Scientist: The target is RNA 2',3'-cyclic phosphodiesterase from Bacillota.

Target sequence: MRLFISIQFPAPMIKALEAFQSRLKASSVEGYFAVWENLHLTLAFIGDYGAPDAVMDVIESVPFEPMTMKLHGMGNFGELYWAGIEQNAGLENYVKRLRRALVEHKIPYDRKRFYPHITVVRKAIFHGRTILPEVEPPQGEMVIEHISLMRSERGKHGMIYTEIGRT

Starting nanobody, numbered sequentially along the chain: QVQLVESGGGLVQPGGRLRLSCAASGFTFKDYIMQWYRQSPGTERELVAAISRSGRPTDYGDSVKGRFTISRDNAKTTVYLEMNSLKPEDTATYYCSADGEYDKYWGRGTQVTVSS

Modelled complex:
Amino acid sequence: MRLFISIQFPAPMIKALEAFQSRLKASSVEGYFAVWENLHLTLAFIGDYGAPDAVMDVIESVPFEPMTMKLHGMGNFGELYWAGIEQNAGLENYVKRLRRALVEHKIPYDRKRFYPHITVVRKAIFHGRTILPEVEPPQGEMVIEHISLMRSERGKHGMIYTEIGRT
Amino acid sequence: QVQLVESGGGLVQPGGRLRLSCAASGFTFKDYIMQWYRQSPGTERELVAAISRSGRPTDYGDSVKGRFTISRDNAKTTVYLEMNSLKPEDTATYYCSADGEYDKYWGRGTQVTVSS
């Protein structure tokens, strides 16, 4: 079972991100635009793991205080275009504690530096370059109240993400 | 079952031309970026050309720009590579690739040999 830990978005956040995707399309960006159901912020990617209940127990063992998250800027990792968030020390500190708890319970995860980003386009094509189009980045904010455990499955037409637990 | 079947390869003289075809089945062809790669013995596989889902060419390898043209026909589920002004250094196995959001499929390849 492929697992990741994420923040899921309320409708106003989804609408702001979809408006951003529309601006990218209007600027002739091509590629695989994330469907609204798949928009999220990944906190930790676990990958294949046989004990999802153990992962959920770890998530629930790490205290989380609700906090505001704000959309800020845009960027890319090669052909992956993303929306950013305003730097948030509370979220960064939470992720550090979450990762420490995963290690303590011997749950493997991708150890790349936490760099919060919301994927909006995969395999993006714009002038055949990593240069981003000149579009207004998305604006919006939300209160993070819940941490979600997600299952990732390959469907016929893309990835299917299923929330299998939340705090 | 996904299939990508290349055809149109062969032996050609320098300065000649060839047209490669790649017939696709088993997936929604119009939803995939299509690419041509090539590989000579002892080298790494390299990108030759790429085309967007809407049929706009997006990339050409530096050594083939101006000589090769990628195109696609979504109704026939086929991608093409028109190769002109062929050189001995174009000798390789040419592979068709379907590059989706989360997946990538490869054909078995077709041999192109440019020799006098």
């Amino acid at each position: 079972m492929r697992l990741f830990i994420s923040i899921q978005f309320p409708a106003p956040m989804i609408k702001a991100l979809e408006a951003f995707q529309s601006r990218l399309k209007a600027s002739s960006v091509e590629g695989y635009f994330a469907v609204w159901e798949n928009l999220h912020l990944t906190l930790a990617f676990i990958g294949d793991y046989g004990a999802p209940d153990a992962v959920m127990d770890v998530i629930e063992s790490v205290p989380f205080e609700p906090m505001t998250m704000k959309l800020h800027g845009m960027g890319n990792f090669g052909e992956l275009y993303w929306a950013g968030i305003e730097q948030n020390a509370g979220l960064e500190n939470y992720v550090k504690r979450l990762r420490r708890a995963l290690v303590e319970h011997k749950i493997p995860y991708d150890r790349k530096r936490f760099y919060p980003h919301i994927t909006v386009v995969r395999k993006a094509i714009f002038h055949g370059r990593t240069i981003l189009p000149e579009v207004e980045p998305p604006q919006g904010e939300m209160v993070i109240e819940h941490i979600s455990l997600m299952r990732s499955e390959r469907g016929k037409h893309g990835m299917i993400y299923t929330e299998i637990g939340r705090t | 079952q996904v299939q990508l079947v290349e055809s149109g390869g062969g032996l050609v003289q320098p300065g000649g031309r060839l047209r490669l075809s790649c017939a696709a089945s088993g997936f929604t062809f119009k939803d995939y970026i299509m690419q041509w790669y090539r590989q000579s013995p002892g080298t790494e596989r390299e990108l030759v050309a790429a085309i967007s889902r809407s049929g706009r060419p997006t990339d050409y390898g530096d050594s083939v720009k101006g000589r090769f043209t990628i195109s696609r026909d979504n109704a026939k589920t086929t991608v093409y590579l028109e190769m002109n002004s062929l050189k001995p250094e174009d000798t390789a196995t040419y592979y068709c690739s379907a590059d989706g959001e989360y997946d990538k499929y490869w054909g078995r390849g077709t041999q192109v040999t440019v020799s006098s």

Colleague: Every structure and outcome here is a computed prediction, with no binding measurements behind it.

Scientist: Evaluate the effect of Arg53Leu, Ser54Asn, Arg56Lys and Tyr102Val together on the binder's affinity.

Colleague: Predicted affinity decreases, so the starting design remains the incumbent, our best so far. In its CDR2 loop, Arg53 hydrogen-bonds to the backbone of target Gly31 and Arg56 pairs with target Glu30. In CDR3, Tyr102 hydrogen-bonds to target Arg122 and Tyr161, which valine's side chain cannot do. The mutant has no reliable placement, so the cause stays open.

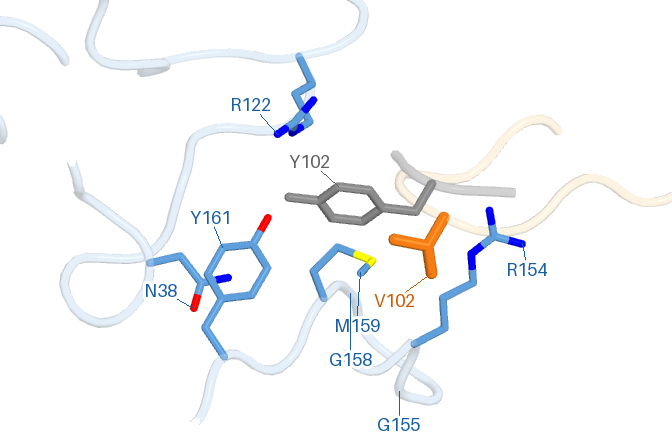
Tyr102Val, with the old side chain gray, the new one orange, and target residues including Arg122, Met159 and Tyr161 blue. Only one of the repeated predictions is pictured each time, with dashes for its possible hydrogen bonds; only those that persist from model to model count as bonds in the text.

Scientist: How would you characterise the impact of Pro57Gly on the bound state?

Colleague: The modelled bound state is greatly stabilised, and this mutant becomes the incumbent. The CDR2 proline has no steady contact, and glycine only grazes target Glu30 and Ile125, so a freer backbone probably lets the binder resettle. Binder Ile33 gains contact with target Lys123, although binder Thr58 loosens from target Ile125 and the salt bridges from Arg56 to target Glu30 and Asp103 to target Arg154 disappear.

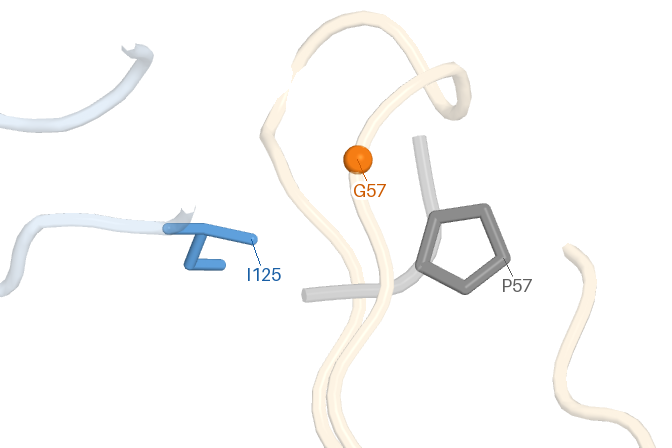
Pro57Gly near target Ile125, with the old binder laid onto the new pose.

Scientist: Give me a call on Arg53Met, Gly57Val, Gly100Asn and Tyr102Phe: keep, cut, or indifferent?

Colleague: Cut; predicted binding worsens sharply. Val57 adds contact with target Ser28, Glu30 and Ile125, but backbone hydrogen bonds vanish between binder position 100 and target Lys123, and between binder Ile33 and target Tyr32. Those losses may outweigh the packing, though no single mutation can be blamed.

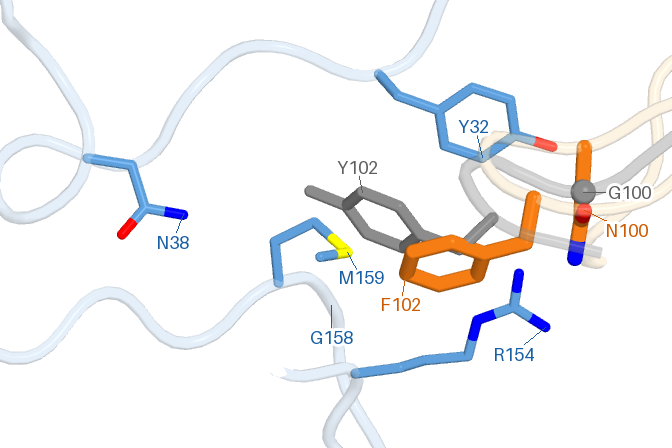
Tyr102Phe and Gly100Asn with target Tyr32, Arg154 and Met159.

Scientist: What does Ser54Arg do to affinity?

Colleague: Predicted affinity falls steeply, so serine stays. Its hydrogen bond to target Glu30 is lost, and arginine hardly meets that residue despite their opposite charges. With binder Arg53 and Arg56 nearby, the loop may be too crowded with positive charge to position another arginine.

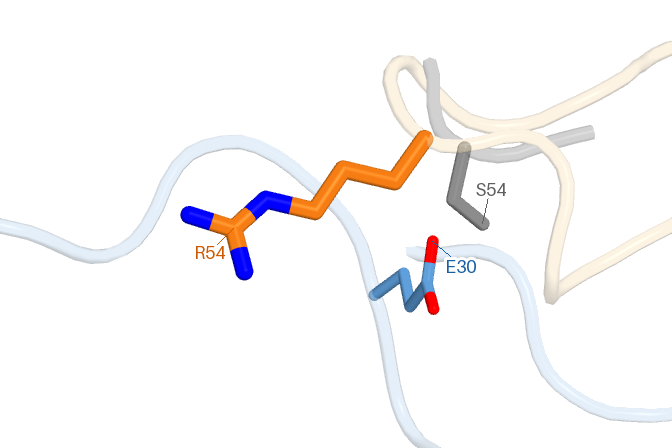
Ser54Arg beside target Glu30.

Scientist: How do Ser54Ala, Thr58Val, Glu101Ser and Tyr102Glu affect the bound state?

Colleague: It is strongly destabilised in the prediction, and the incumbent stands. Alanine lacks the hydroxyl that bonds to target Glu30, serine offers less surface to target Tyr32, and glutamate replaces a ring lying against target Arg154, Gly158 and Met159. Any of these could matter, but the mutant's position is too uncertain to tell.

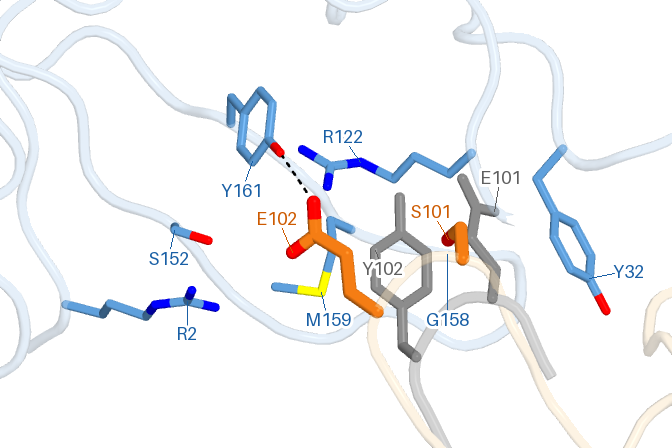
Tyr102Glu and Glu101Ser with target Tyr32, Arg122 and Met159.

Scientist: Keep, cut, or indifferent on Arg53Met alone?

Colleague: Indifferent; computed binding is about flat, and the incumbent is unchanged. Methionine gives up the hydrogen bond to target Gly31, but rests against target Gly31 and Tyr32 and makes a backbone hydrogen bond with target Glu30. The positive charge here appears dispensable.

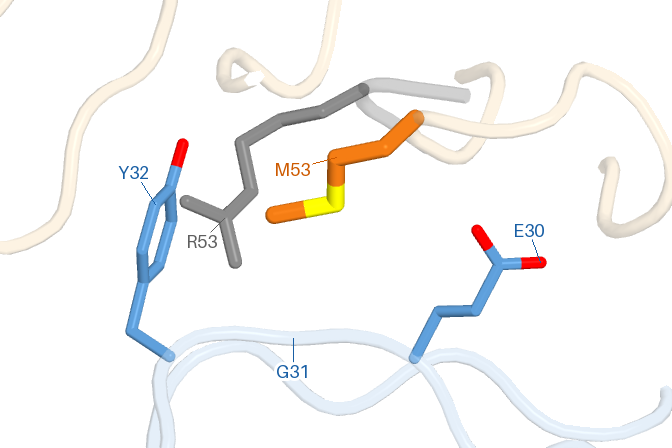
Arg53Met with target Glu30, Gly31 and Tyr32.

Scientist: Evaluate the effect of Arg53Met, Gly57Val, Gly100Ser and Tyr102Phe on affinity.

Colleague: Predicted affinity decreases greatly, so the set is dropped. Ser100 preserves the backbone bond to target Lys123, while Phe102 loses the one to target Arg154, and Val57 leans on target Ile125 and Phe126. Both mutants carrying Val57 and Phe102 fare badly. Branched valine may restrict the backbone that glycine frees, but its effect is not isolated.

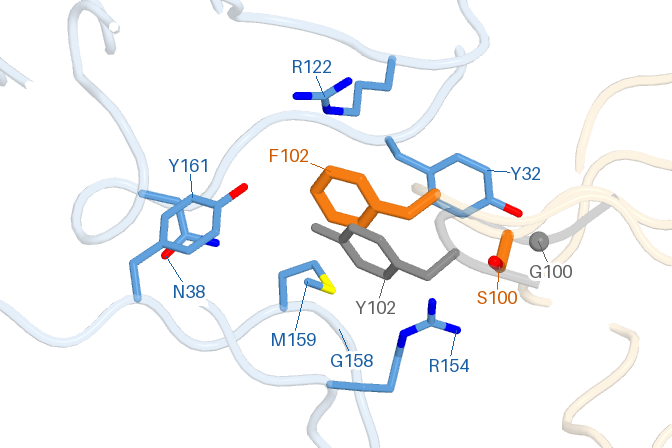
Tyr102Phe and Gly100Ser with target Tyr32, Arg122, Arg154 and Met159.

Scientist: What is the impact of Ile33Tyr on the bound state?

Colleague: The modelled complex is severely destabilised, so isoleucine stays. This CDR1 residue nestles among target Tyr32, Lys123 and Ile125 and makes a backbone hydrogen bond with that tyrosine. A large ring probably does not fit there, though the mutant gives no trustworthy structure to confirm it.

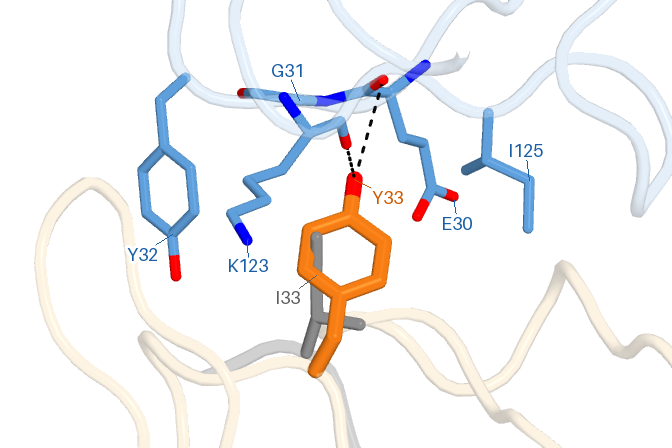
Ile33Tyr among target Tyr32, Lys123 and Ile125.

Scientist: What is your call on Arg53Met, Arg56Leu, Asp59Leu and Tyr102Trp?

Colleague: Keep; predicted binding improves, and all four enter the incumbent. Trp102 lies against target Arg122, Gly158 and Met159, giving up the backbone bond to target Arg154. Leu59 retains contact with target Gly128 but loses aspartate's bond to target Arg129, and Leu56, like arginine, only brushes target Glu30. Met53 repeats its earlier contacts. Since it is neutral alone, the gain probably involves the others, perhaps tryptophan's broader ring.

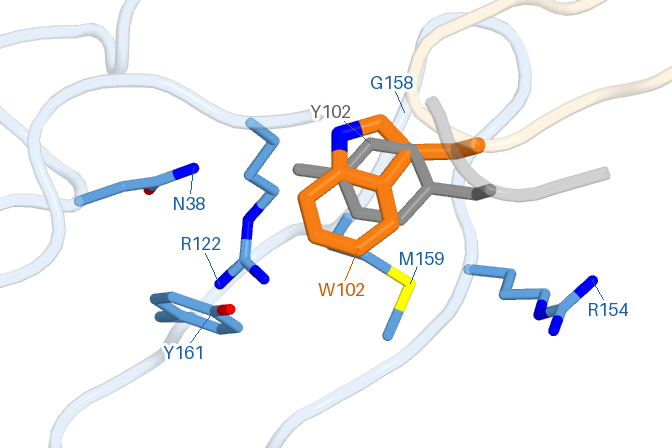
Tyr102Trp with target Arg122, Arg154, Gly158 and Met159.

Scientist: How does Leu59Phe affect affinity?

Colleague: There is no discernible effect on predicted affinity, and leucine stays. Phenylalanine trades packing against target Gly128 for a glancing contact with target Arg129, suggesting that this packing contributes little.

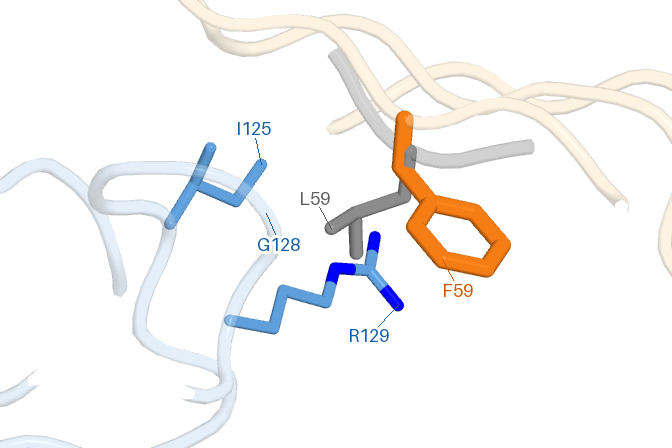
Leu59Phe near target Ile125, Gly128 and Arg129.

Scientist: How would you characterise the bound state with Leu56Val and Glu101Pro?

Colleague: It is predicted to be destabilised, so neither is kept. Position 56 skims target Glu30 either way. Glu101 touches target Tyr32 and Arg122, whereas proline reaches only the tyrosine. Removing an acid beside that arginine, or stiffening CDR3, may be the cost.

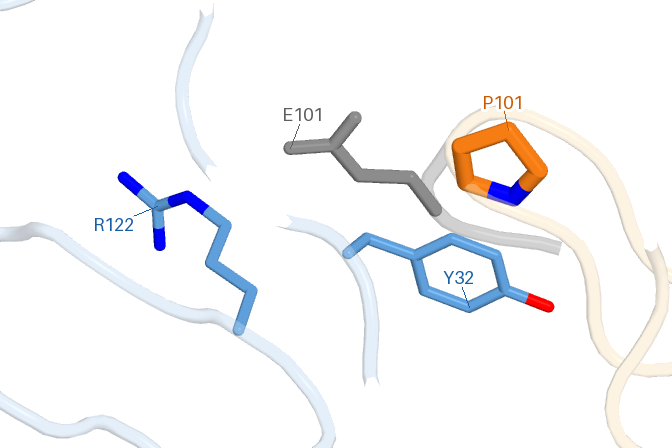
Glu101Pro beside target Tyr32 and Arg122.

Scientist: Give me a call on Glu101Tyr.

Colleague: Cut; computed binding is far worse. Tyrosine adds contact with target Gly158 and Met159 and hydrogen-bonds to target Arg122. However, binder Trp102 loses its hold on that arginine, and binder Met53 loses its backbone bond to target Glu30. The new ring may compete with the tryptophan for the same surface.

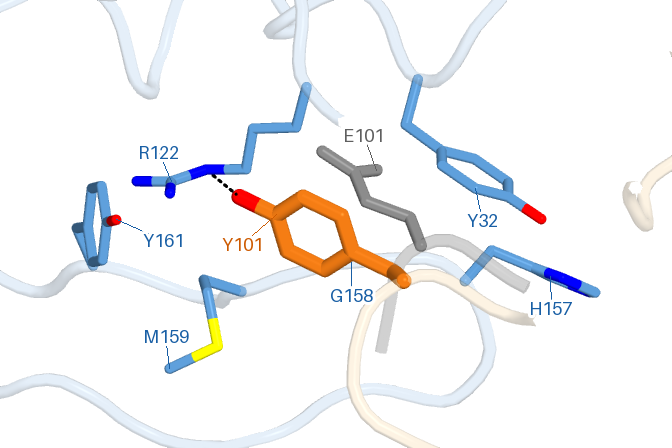
Glu101Tyr with target Tyr32, Arg122, Gly158 and Met159.

Scientist: What happens to affinity with Ser52Lys, Gly100Val, Glu101Trp and Trp102Phe?

Colleague: Predicted affinity drops sharply, and the incumbent holds. Its Ser52 hydrogen-bonds to target Glu30 and its Gly100 backbone to target Lys123, and bulkier residues could disrupt both. The mutant also removes the acid and shrinks the ring beside target Arg122. It has no dependable bound arrangement, so these remain guesses.

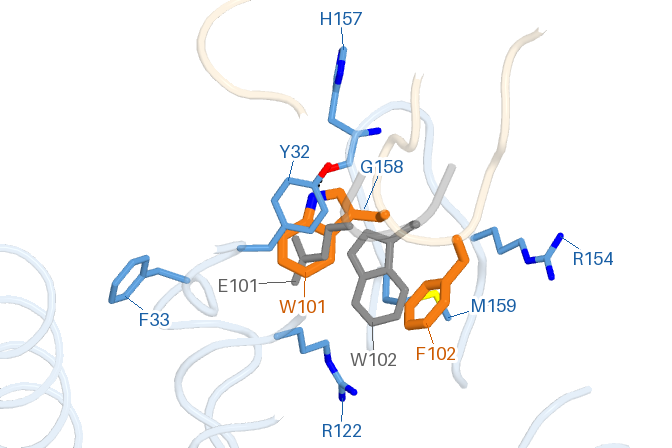
Glu101Trp and Trp102Phe with target Tyr32, Arg122, Arg154 and Met159.

Scientist: What do Ser54Arg and Glu101Asp do to the bound state?

Colleague: The modelled bound state is stabilised, and both join the incumbent. Arg54 replaces serine's side-chain hydrogen bond with a salt bridge to target Glu30. The shorter Asp101 turns contact with target Arg122 into another salt bridge. Binder Leu56 also gains contact with target Ser28 and a backbone bond to target Glu30. Ser54Arg may work now because binder Arg53 and Arg56 are gone, though its share cannot be separated from that of Glu101Asp.

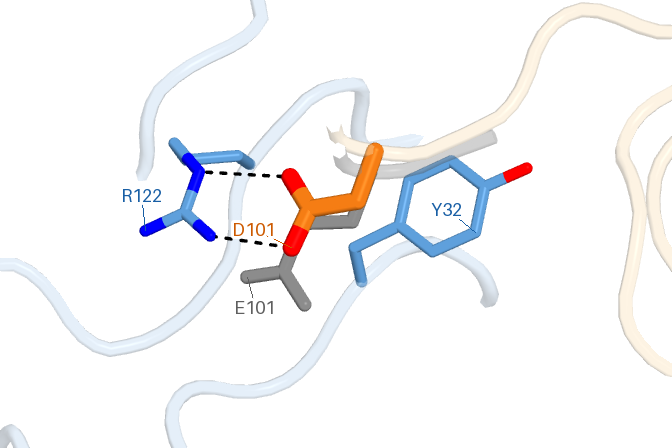
Glu101Asp beside target Tyr32 and Arg122.

Scientist: Keep, cut, or indifferent on Gly57Val, Leu59Asp, Asp101Glu and Trp102Tyr?

Colleague: Cut; predicted binding worsens greatly. Three mutations restore starting residues, risking Leu59's packing around target Gly128 and the grip of Asp101 and Trp102 on target Arg122. Valine at binder position 57 is again a suspect, but without a credible placement the contacts cannot settle it.

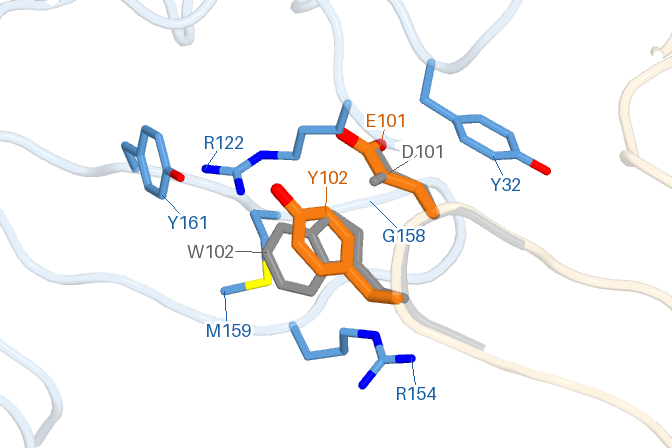
Trp102Tyr and Asp101Glu with target Tyr32, Arg122, Arg154 and Met159.

Scientist: Evaluate the effect of Asp99Tyr on affinity.

Colleague: Predicted affinity decreases, so the CDR3 aspartate stays. Tyrosine preserves the backbone bond to target Tyr32 and the contact with target Lys123, but cannot form the salt bridge to that lysine. Binder Leu59 also slips off target Ile125. The missing charge is the likeliest explanation.

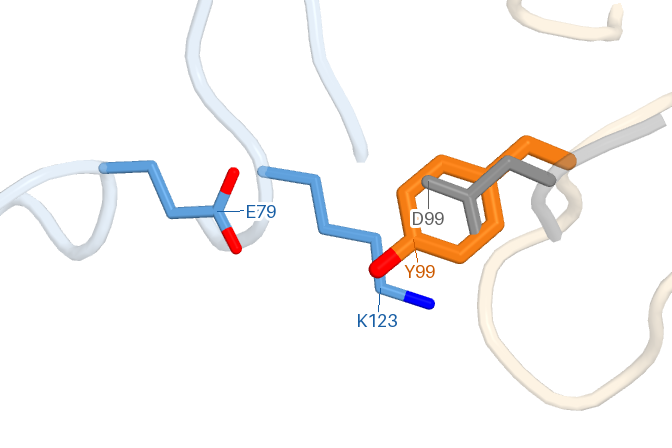
Asp99Tyr near target Glu79 and Lys123.

Scientist: Which design is best overall?

Colleague: The incumbent carrying Arg53Met, Ser54Arg, Arg56Leu, Pro57Gly, Asp59Leu, Glu101Asp and Tyr102Trp. It is predicted to bind far better than the start, with a confidently modelled interface.

Final sequence: QVQLVESGGGLVQPGGRLRLSCAASGFTFKDYIMQWYRQSPGTERELVAAISMRGLGTLYGDSVKGRFTISRDNAKTTVYLEMNSLKPEDTATYYCSADGDWDKYWGRGTQVTVSS

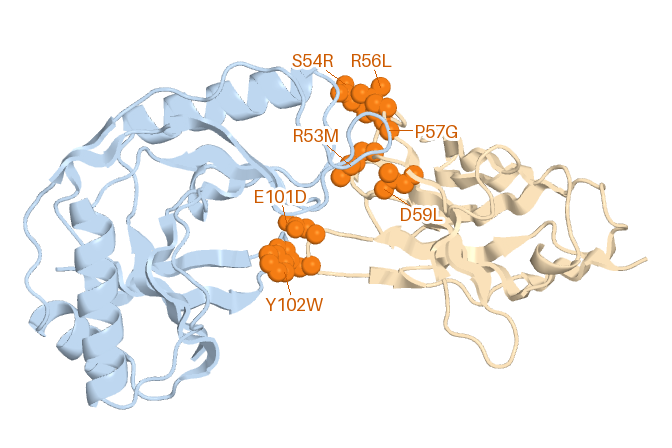
The whole final complex, with the target pale blue, the binder pale orange, and side chains that differ from the start as orange spheres.

Scientist: What does this target want from a binder?

Colleague: In CDR3, the predictions favor acids facing the target's basic residues: Asp99 against target Lys123 and Asp101 against target Arg122. Between them, Gly100 makes a backbone bond to the lysine, and beside them a broad ring, Trp102, covers target Arg122, Gly158 and Met159. In CDR1 they favor aliphatic Ile33 against target Tyr32, Lys123 and Ile125.

In CDR2 they favor flexible Gly57, the one large gain traced to a single mutation, with Ser52 and Arg54 engaging target Glu30. That arginine is favored only in a design that also has Asp101 and uncharged residues at 53 and 56. Binder position 53 accepts arginine or methionine when 54 is serine, and 59 accepts leucine or phenylalanine.

The predictions disfavor tyrosine at binder positions 33, 99 and 101, proline at 57, and three arginines clustered in CDR2. Valine at 57, larger residues at 100 and non-aromatic residues at 102 also look risky, though they appear only alongside other mutations.